# Reading a minibinder interface on a DUF6378 protein

A lone tryptophan sits among the nonpolar side chains of the binding site on our target, a bacterial DUF6378 domain-containing protein. Facing it is a helical minibinder of 91 residues.

Target sequence: MNATDIATKAAELIGGDRAEQHGDKHKTFARIAAYWTVYLQNRPNPEAPISAVDVGFMMADLKKARAQAGLFNIDDFVDHIGYIACAGEIATRETKR

Starting binder sequence: GPIAELQDLIQRIEDAGGDDGESIATKMAREFMAGMFQFLESDLSPADLDRAEDLLYEMEDALDKYYFAPGNQAAHNRFQNLLAELERVMN

This is the structural model for those sequences.
Amino acid sequence: MNATDIATKAAELIGGDRAEQHGDKHKTFARIAAYWTVYLQNRPNPEAPISAVDVGFMMADLKKARAQAGLFNIDDFVDHIGYIACAGEIATRETKR
Amino acid sequence: GPIAELQDLIQRIEDAGGDDGESIATKMAREFMAGMFQFLESDLSPADLDRAEDLLYEMEDALDKYYFAPGNQAAHNRFQNLLAELERVMN
């Protein structure tokens, strides 16, 4: 499945029959799944085990999905930055081993 | 469908990965993802759906706390308790 197919399916999941303000948990979870699909499929080895660095990227995508979903909440941005910073720190330590 | 394709990819990732050496945070993240997929595919009653949604949000919070401070046993324990309750709701 290529990136265009993933983006199309993400749009379909987001446009589901239940919509709310920020915090529509079902629609937000579908958006998260779409982001994670693109992330995992675009890894150099898509079937490799998920690493702690991958968790950081994927959780940052989760916070991005929430930020896109509705009412502004600065915590989504702070947490996004936090996950990227932690992932970079982990990647730095693993490279030095 | 696309959700089933993602679930299949994740299953192949788990099948290919070794179990030893996996961090606690990585295991928590995989368990959270599995719960989220079950929720997206579920046909729960409205009350059980609301309960599952709340449990998933609380699991996310516990995962945040553990990832940002590895070794946070309280966050790990809370996550495991929430996961057990989610599994009861989801059958």
């Amino acid at each position: 499945m290529n990136a265009t197919d993933i983006a199309t399916k993400a749009a379909e999941l987001i446009g589901g029959d239940r919509a709310e303000q920020h915090g529509d948990k079902h629609k937000t979870f579908a958006r998260i799944a779409a982001y994670w699909t693109v992330y995992l499929q675009n890894r150099p080895n898509p079937e490799a085990p998920i690493s702690a660095v991958d968790v950081g990227f994927m959780m940052a995508d989760l916070k991005k999905a929430r930020a896109q979903a509705g009412l502004f909440n600065i915590d989504d941005f702070v947490d996004h930055i936090g996950y990227i910073a932690c992932a970079g720190e982990i990647a730095t330590r693993e490279t030095k081993r | 469908g696309p959700i089933a394709e993602l679930q299949d990819l994740i299953q192949r990732i788990e099948d290919a990965g070794g179990d030893d050496g996996e961090s606690i945070a990585t295991k928590m993240a995989r368990e959270f993802m599995a719960g989220m997929f079950q929720f997206l595919e579920s046909d729960l009653s409205p009350a059980d759906l609301d309960r599952a949604e709340d449990l998933l949000y609380e699991m996310e919070d516990a995962l945040d706390k553990y990832y940002f401070a590895p070794g946070n046993q309280a966050a790990h324990n809370r996550f495991q308790n929430l996961l057990a309750e989610l599994e009861r709701v989801m059958n």

Every structure here, and every gain, loss or tie, is a computational estimate rather than a measurement. Each variant makes substitutions in the current lead, the best binder so far, and is compared with it.

## Binder helices 3 and 1

The first variant combines Tyr57→Asp with Tyr67→Phe and ranks about the same as the start. Binder position 57 trades packing against target Arg66 for salt bridges to that residue and Lys25. Phe67 keeps the tyrosine's packing on target Val55, Gly56, Tyr83 and Cys86 but, lacking a hydroxyl, loses its hydrogen bonds to the backbone of Ala52 and Gly56. Those bonds may matter little, or the changes may cancel.

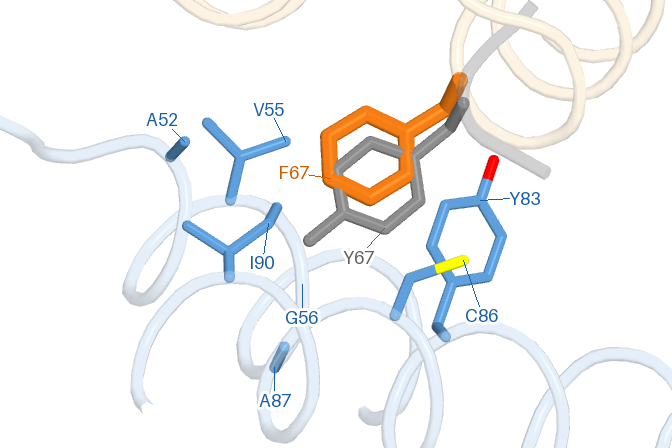
Tyr67→Phe beside target Ala52, Gly56 and Tyr83, with the old side chain gray, the new one orange and target residues blue. Here and below, any dashes link polar atoms that lie close in one sampled model; the description keeps to bonds found in a majority of the models.

Leu63→Lys leaves predicted binding essentially unchanged. Lysine's long hydrocarbon stem lies against target Met59, as leucine does, while its amine hydrogen-bonds to target Tyr83. Contacts elsewhere come and go, with no net benefit.

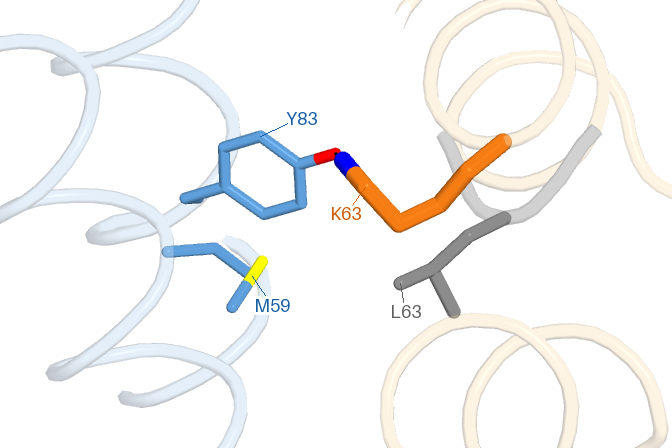
Leu63→Lys with target Met59 and Tyr83.

With Glu5→Asp, the ranking holds level. The shorter side chain loses touch with target Met1, and binder Pro2 and Ile3 leave target Lys9 and Leu13. These contacts at the tip of helix 1 therefore seem dispensable.

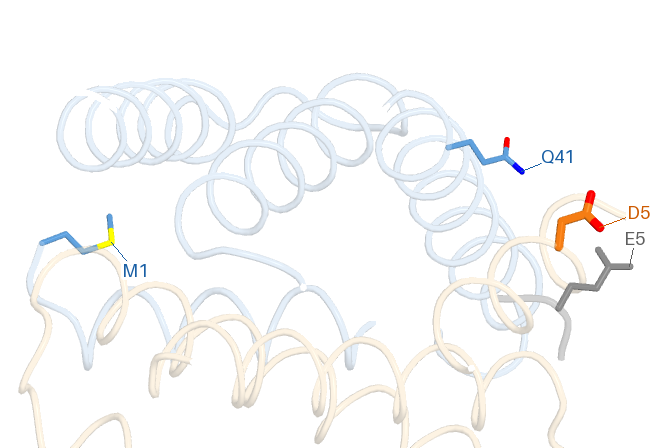
Glu5→Asp with target Met1 and Gln41.

Together, Ala29→Gln, Phe39→Ser and Asp64→Tyr rank far worse. In the current lead, Ala29 rests on target Val55, Phe39 meets target Phe29, and Asp64 forms a salt bridge with target Lys63 and a hydrogen bond with target Tyr83. The variant cannot be placed reliably on the target, so its contacts are unknown. Crowding, lost packing and lost charge pairing are all possible causes.

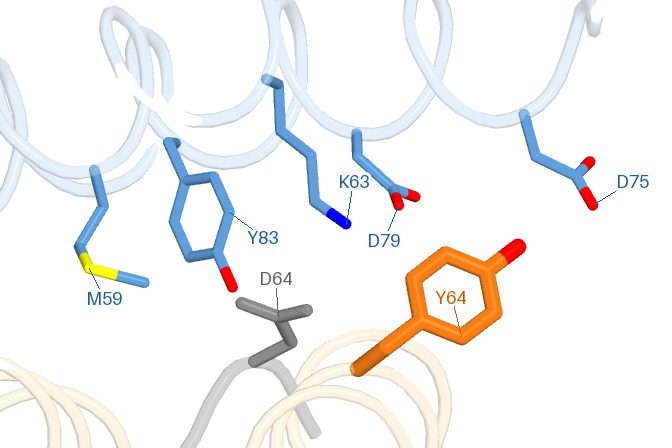
Asp64→Tyr with target Lys63, Asp79 and Tyr83.

Glu5→Leu is predicted to bind more tightly and replaces the start as the current lead. Leu5 gives up target Met1 without finding a steady partner, so its own contacts do not explain the gain. The effect may be indirect: as helix 1 sheds some packing, binder Glu22 reaches target Ile90 and pairs with Arg93, and binder Arg30 hydrogen-bonds to the backbone of target Ile50.

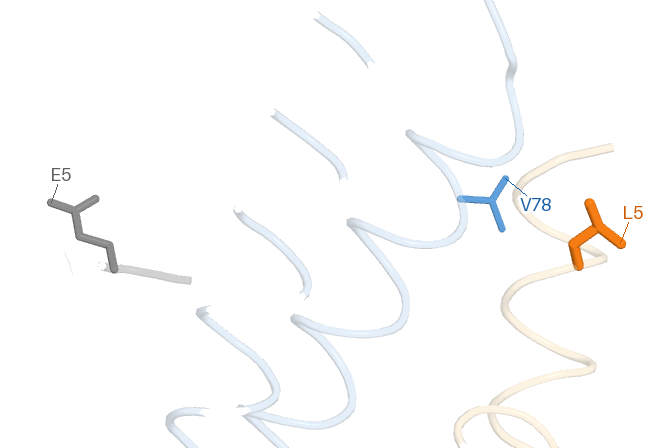
Glu5→Leu with target Val78, the old binder overlaid on the new pose.

Pro46→Ser makes no appreciable difference to the ranking. Proline only grazes target His22, and serine only grazes target Gln21 and His22, suggesting that this end of helix 3 contributes little.

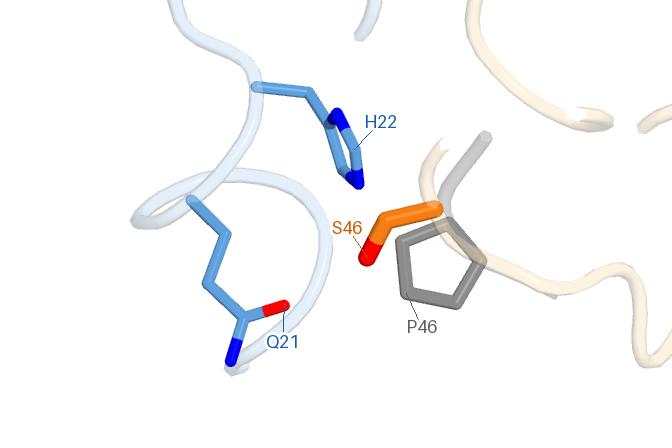
Pro46→Ser near target Gln21 and His22.

## The target's Trp36 patch and its borders

Phe32→Pro makes predicted binding far weaker. The binder's ring lies against target Trp36, Met59 and Leu62, whereas proline holds no lasting contact. Proline also lacks the backbone NH needed for helical hydrogen bonding, so distortion of helix 2 may compound the lost packing.

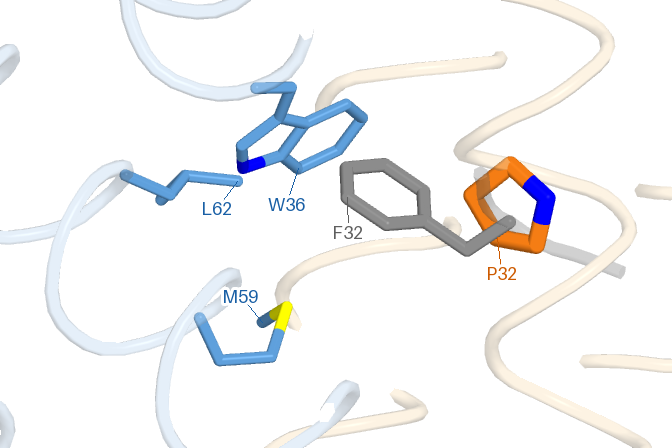
Phe32→Pro with target Trp36, Met59 and Leu62.

The pair Glu53→Arg and Glu60→Arg ranks far worse. Binder Arg53 still touches target Lys25 and Phe29 but loses the hydrogen bond to His26. At binder position 60, salt bridges with target Lys63 and Arg66 give way to positive charge beside positive charge, and binder Tyr57 also leaves that arginine. Repulsion is a likely cause, although neither substitution is tested alone.

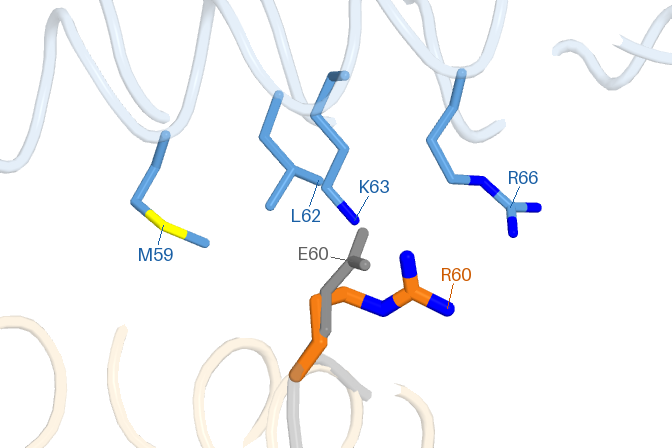
Glu60→Arg with target Leu62, Lys63 and Arg66.

Arg30→Lys ranks on a par with the current lead. Lysine preserves the hydrogen bond to the backbone of target Ile50 and adds packing there. Binder Glu22 meanwhile loses target Ile90 and Arg93, perhaps offsetting the new contacts.

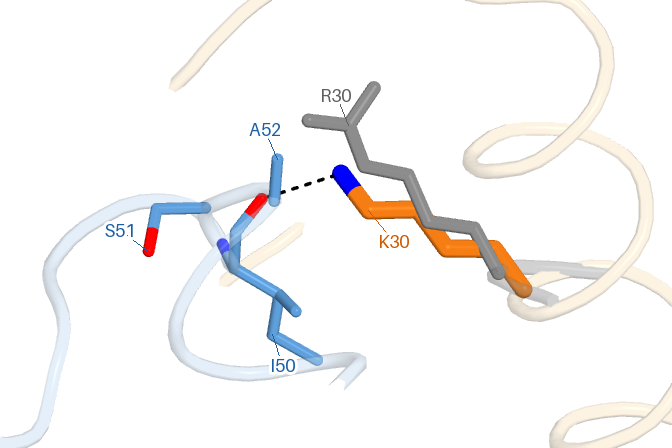
Arg30→Lys beside target Ile50, Ser51 and Ala52.

## The surface around target Tyr83

When Arg30→Lys is joined by Asp64→Leu and Phe68→Ala, predicted binding is far weaker. Leu64 packs against target Asp79 and Tyr83 but cannot keep aspartate's polar bonds to Lys63 and Tyr83. Ala68 vacates the ring's place on target Asp79, Gly82 and Tyr83, the binder shifts, and its Lys30 merely brushes target Ile50. Since Arg30→Lys alone is neutral, the helix 3 substitutions are the likelier cause.

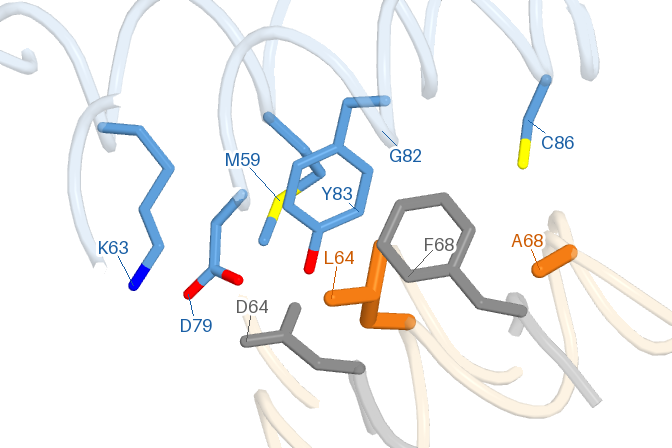
Asp64→Leu and Phe68→Ala with target Lys63, Asp79, Gly82 and Tyr83.

A variant carrying Ile13→Phe and Phe68→Gln ranks worse. Binder position 13 has no steady target contact before or after. Gln68 hydrogen-bonds to target Asp79 but gives up the aromatic packing. Glycine leaves room on a helix surface, so the area around target Gly82 plausibly suits a broad ring better than a flexible amide.

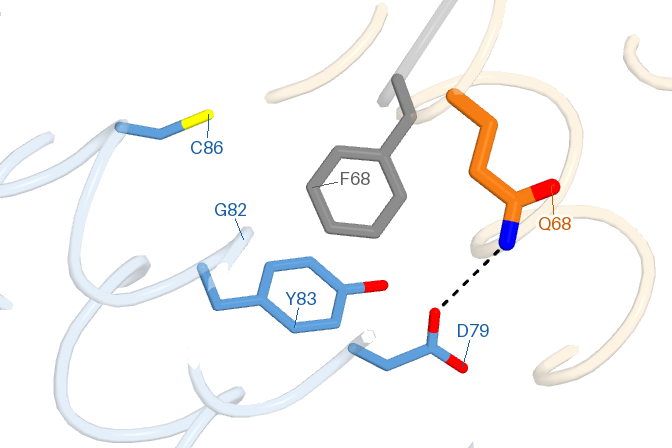
Phe68→Gln with target Asp79, Gly82, Tyr83 and Cys86.

## Around target Phe29

Leu6→Phe with Glu53→Tyr yields much the same predicted binding. Phe6 reaches target Ile50, where leucine has no steady partner. Tyr53 exchanges target Lys25 for His22 while keeping the Phe29 packing and the His26 hydrogen bond. Binder position 53 thus appears able to manage without a negative charge.

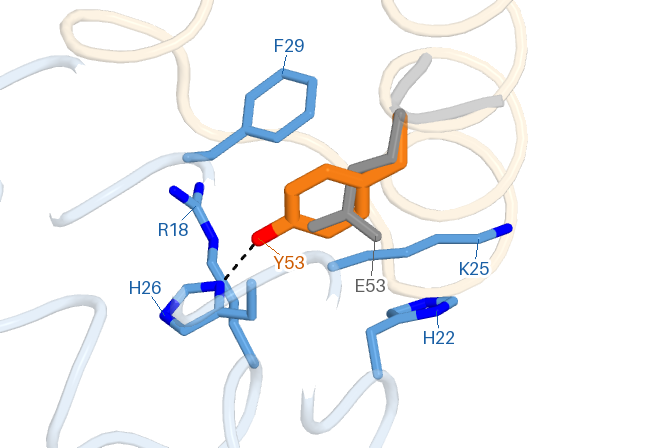
Glu53→Tyr with target His22, Lys25, His26 and Phe29.

The combination of Met36→Glu, Glu53→Arg and Asp54→Glu is predicted to bind more weakly. Glu36 loses target Ile32 and puts a charge against Phe29 and Trp36, where shedding its water is probably costly. Binder Arg53 again lacks the bond to target His26, and binder Glu54, though still acidic, loses the salt bridge to target Lys25. Any of these could contribute.

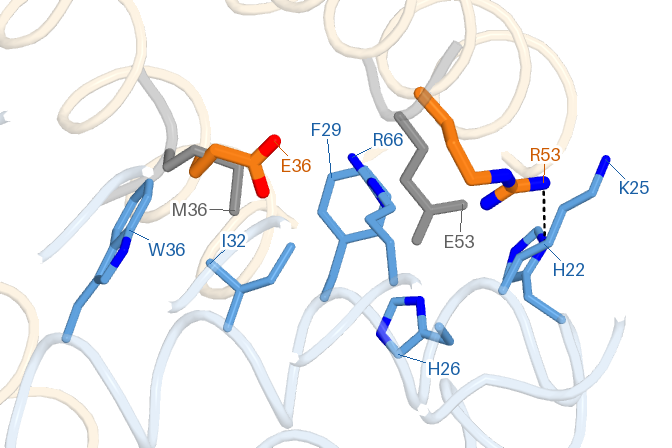
Glu53→Arg and Met36→Glu with target Lys25, His26, Phe29 and Trp36.

Arg30→Leu plus Met36→Val ranks better, and both join Leu5 in the current lead. Leu30 replaces the backbone hydrogen bond at target Ile50 with packing on Val55. Val36 stays against target Phe29 and Trp36 while losing Ile32, just as glutamate does, which hints that nonpolar character matters more here than reach. The pose also shifts, bringing binder Leu9 onto target Ile50 and Ser51. Neither substitution can be credited alone.

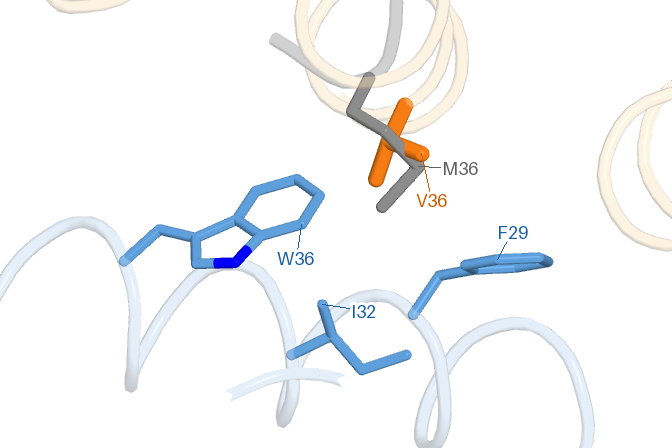
Met36→Val with target Phe29, Ile32 and Trp36.

## Along the target helix bearing Met59

After Tyr67→Leu, predicted binding is far weaker. The binder's tyrosine lies on target Tyr83 and Cys86, whereas leucine meets target Met59 and Tyr83 and leaves the cysteine. Because phenylalanine is tolerated here in an earlier pairing, the aromatic ring probably matters more than the hydroxyl.

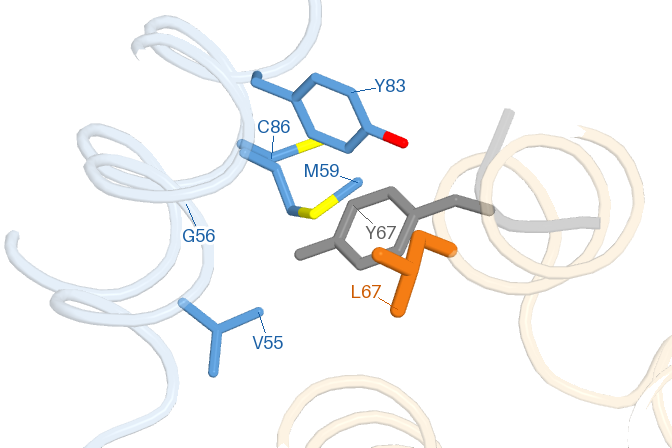
Tyr67→Leu with target Met59, Tyr83 and Cys86.

The variant with Leu9→Ser, Phe39→Val and Glu60→Asp is predicted to bind more tightly and becomes the current lead. Ser9 stays against target Ile50 and adds a hydrogen bond to its backbone, which is accessible in a loop. Val39 gives up target Phe29, while the shorter Asp60 keeps the salt bridges to target Lys63 and Arg66. Binder Arg12, Ala29 and Leu30 gain packing on target Pro49, Val55 and Ile50, respectively. A closer fit around the loop may explain the gain, but the individual effects cannot be separated.

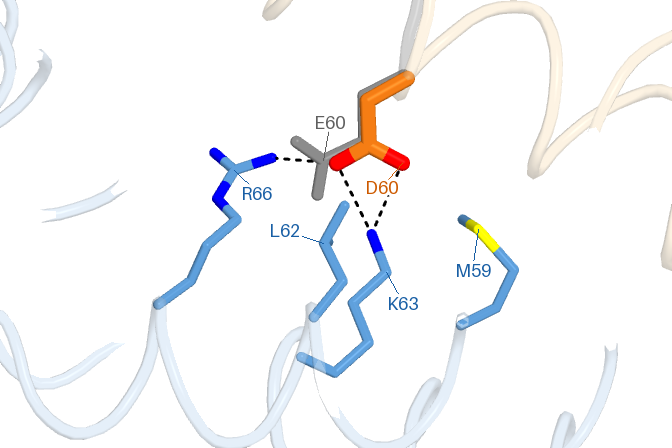
Glu60→Asp with target Leu62, Lys63 and Arg66.

## The whole interface

That variant is the best overall, ranking far better than the start with a confidently predicted interface. It carries Glu5→Leu, Leu9→Ser, Arg30→Leu, Met36→Val, Phe39→Val and Glu60→Asp.

Final binder sequence: GPIALLQDSIQRIEDAGGDDGESIATKMALEFMAGVFQVLESDLSPADLDRAEDLLYEMDDALDKYYFAPGNQAAHNRFQNLLAELERVMN

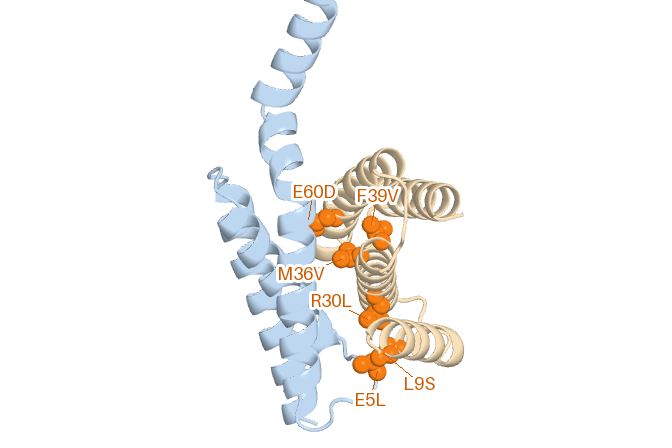
The final complex, with the target pale blue, the binder pale orange and side chains that differ from the start as orange spheres.

The predictions favor a nonpolar face on binder helix 2, with Phe32, Met33, Val36 and Phe37 gathered around target Trp36. On binder helix 3, they favor aromatic rings at 67 and 68 against target Tyr83 and Cys86, and acids at 60 and 64 facing the basic patch of target Lys63 and Arg66. Nearby, the better designs keep binder Asp54 paired with target Lys25, and a side chain at 53 that hydrogen-bonds to target His26. Binder Leu5, Ser9 and Leu30 fit around the target's Ile50 loop.

The predictions disfavor proline at binder position 32, charge at 36, arginine at 53 and 60, bulky uncharged replacements at 64, and loss of the ring at 67 or 68. The warnings at 32 and 67 rest on single substitutions, while the others are inferred from combinations.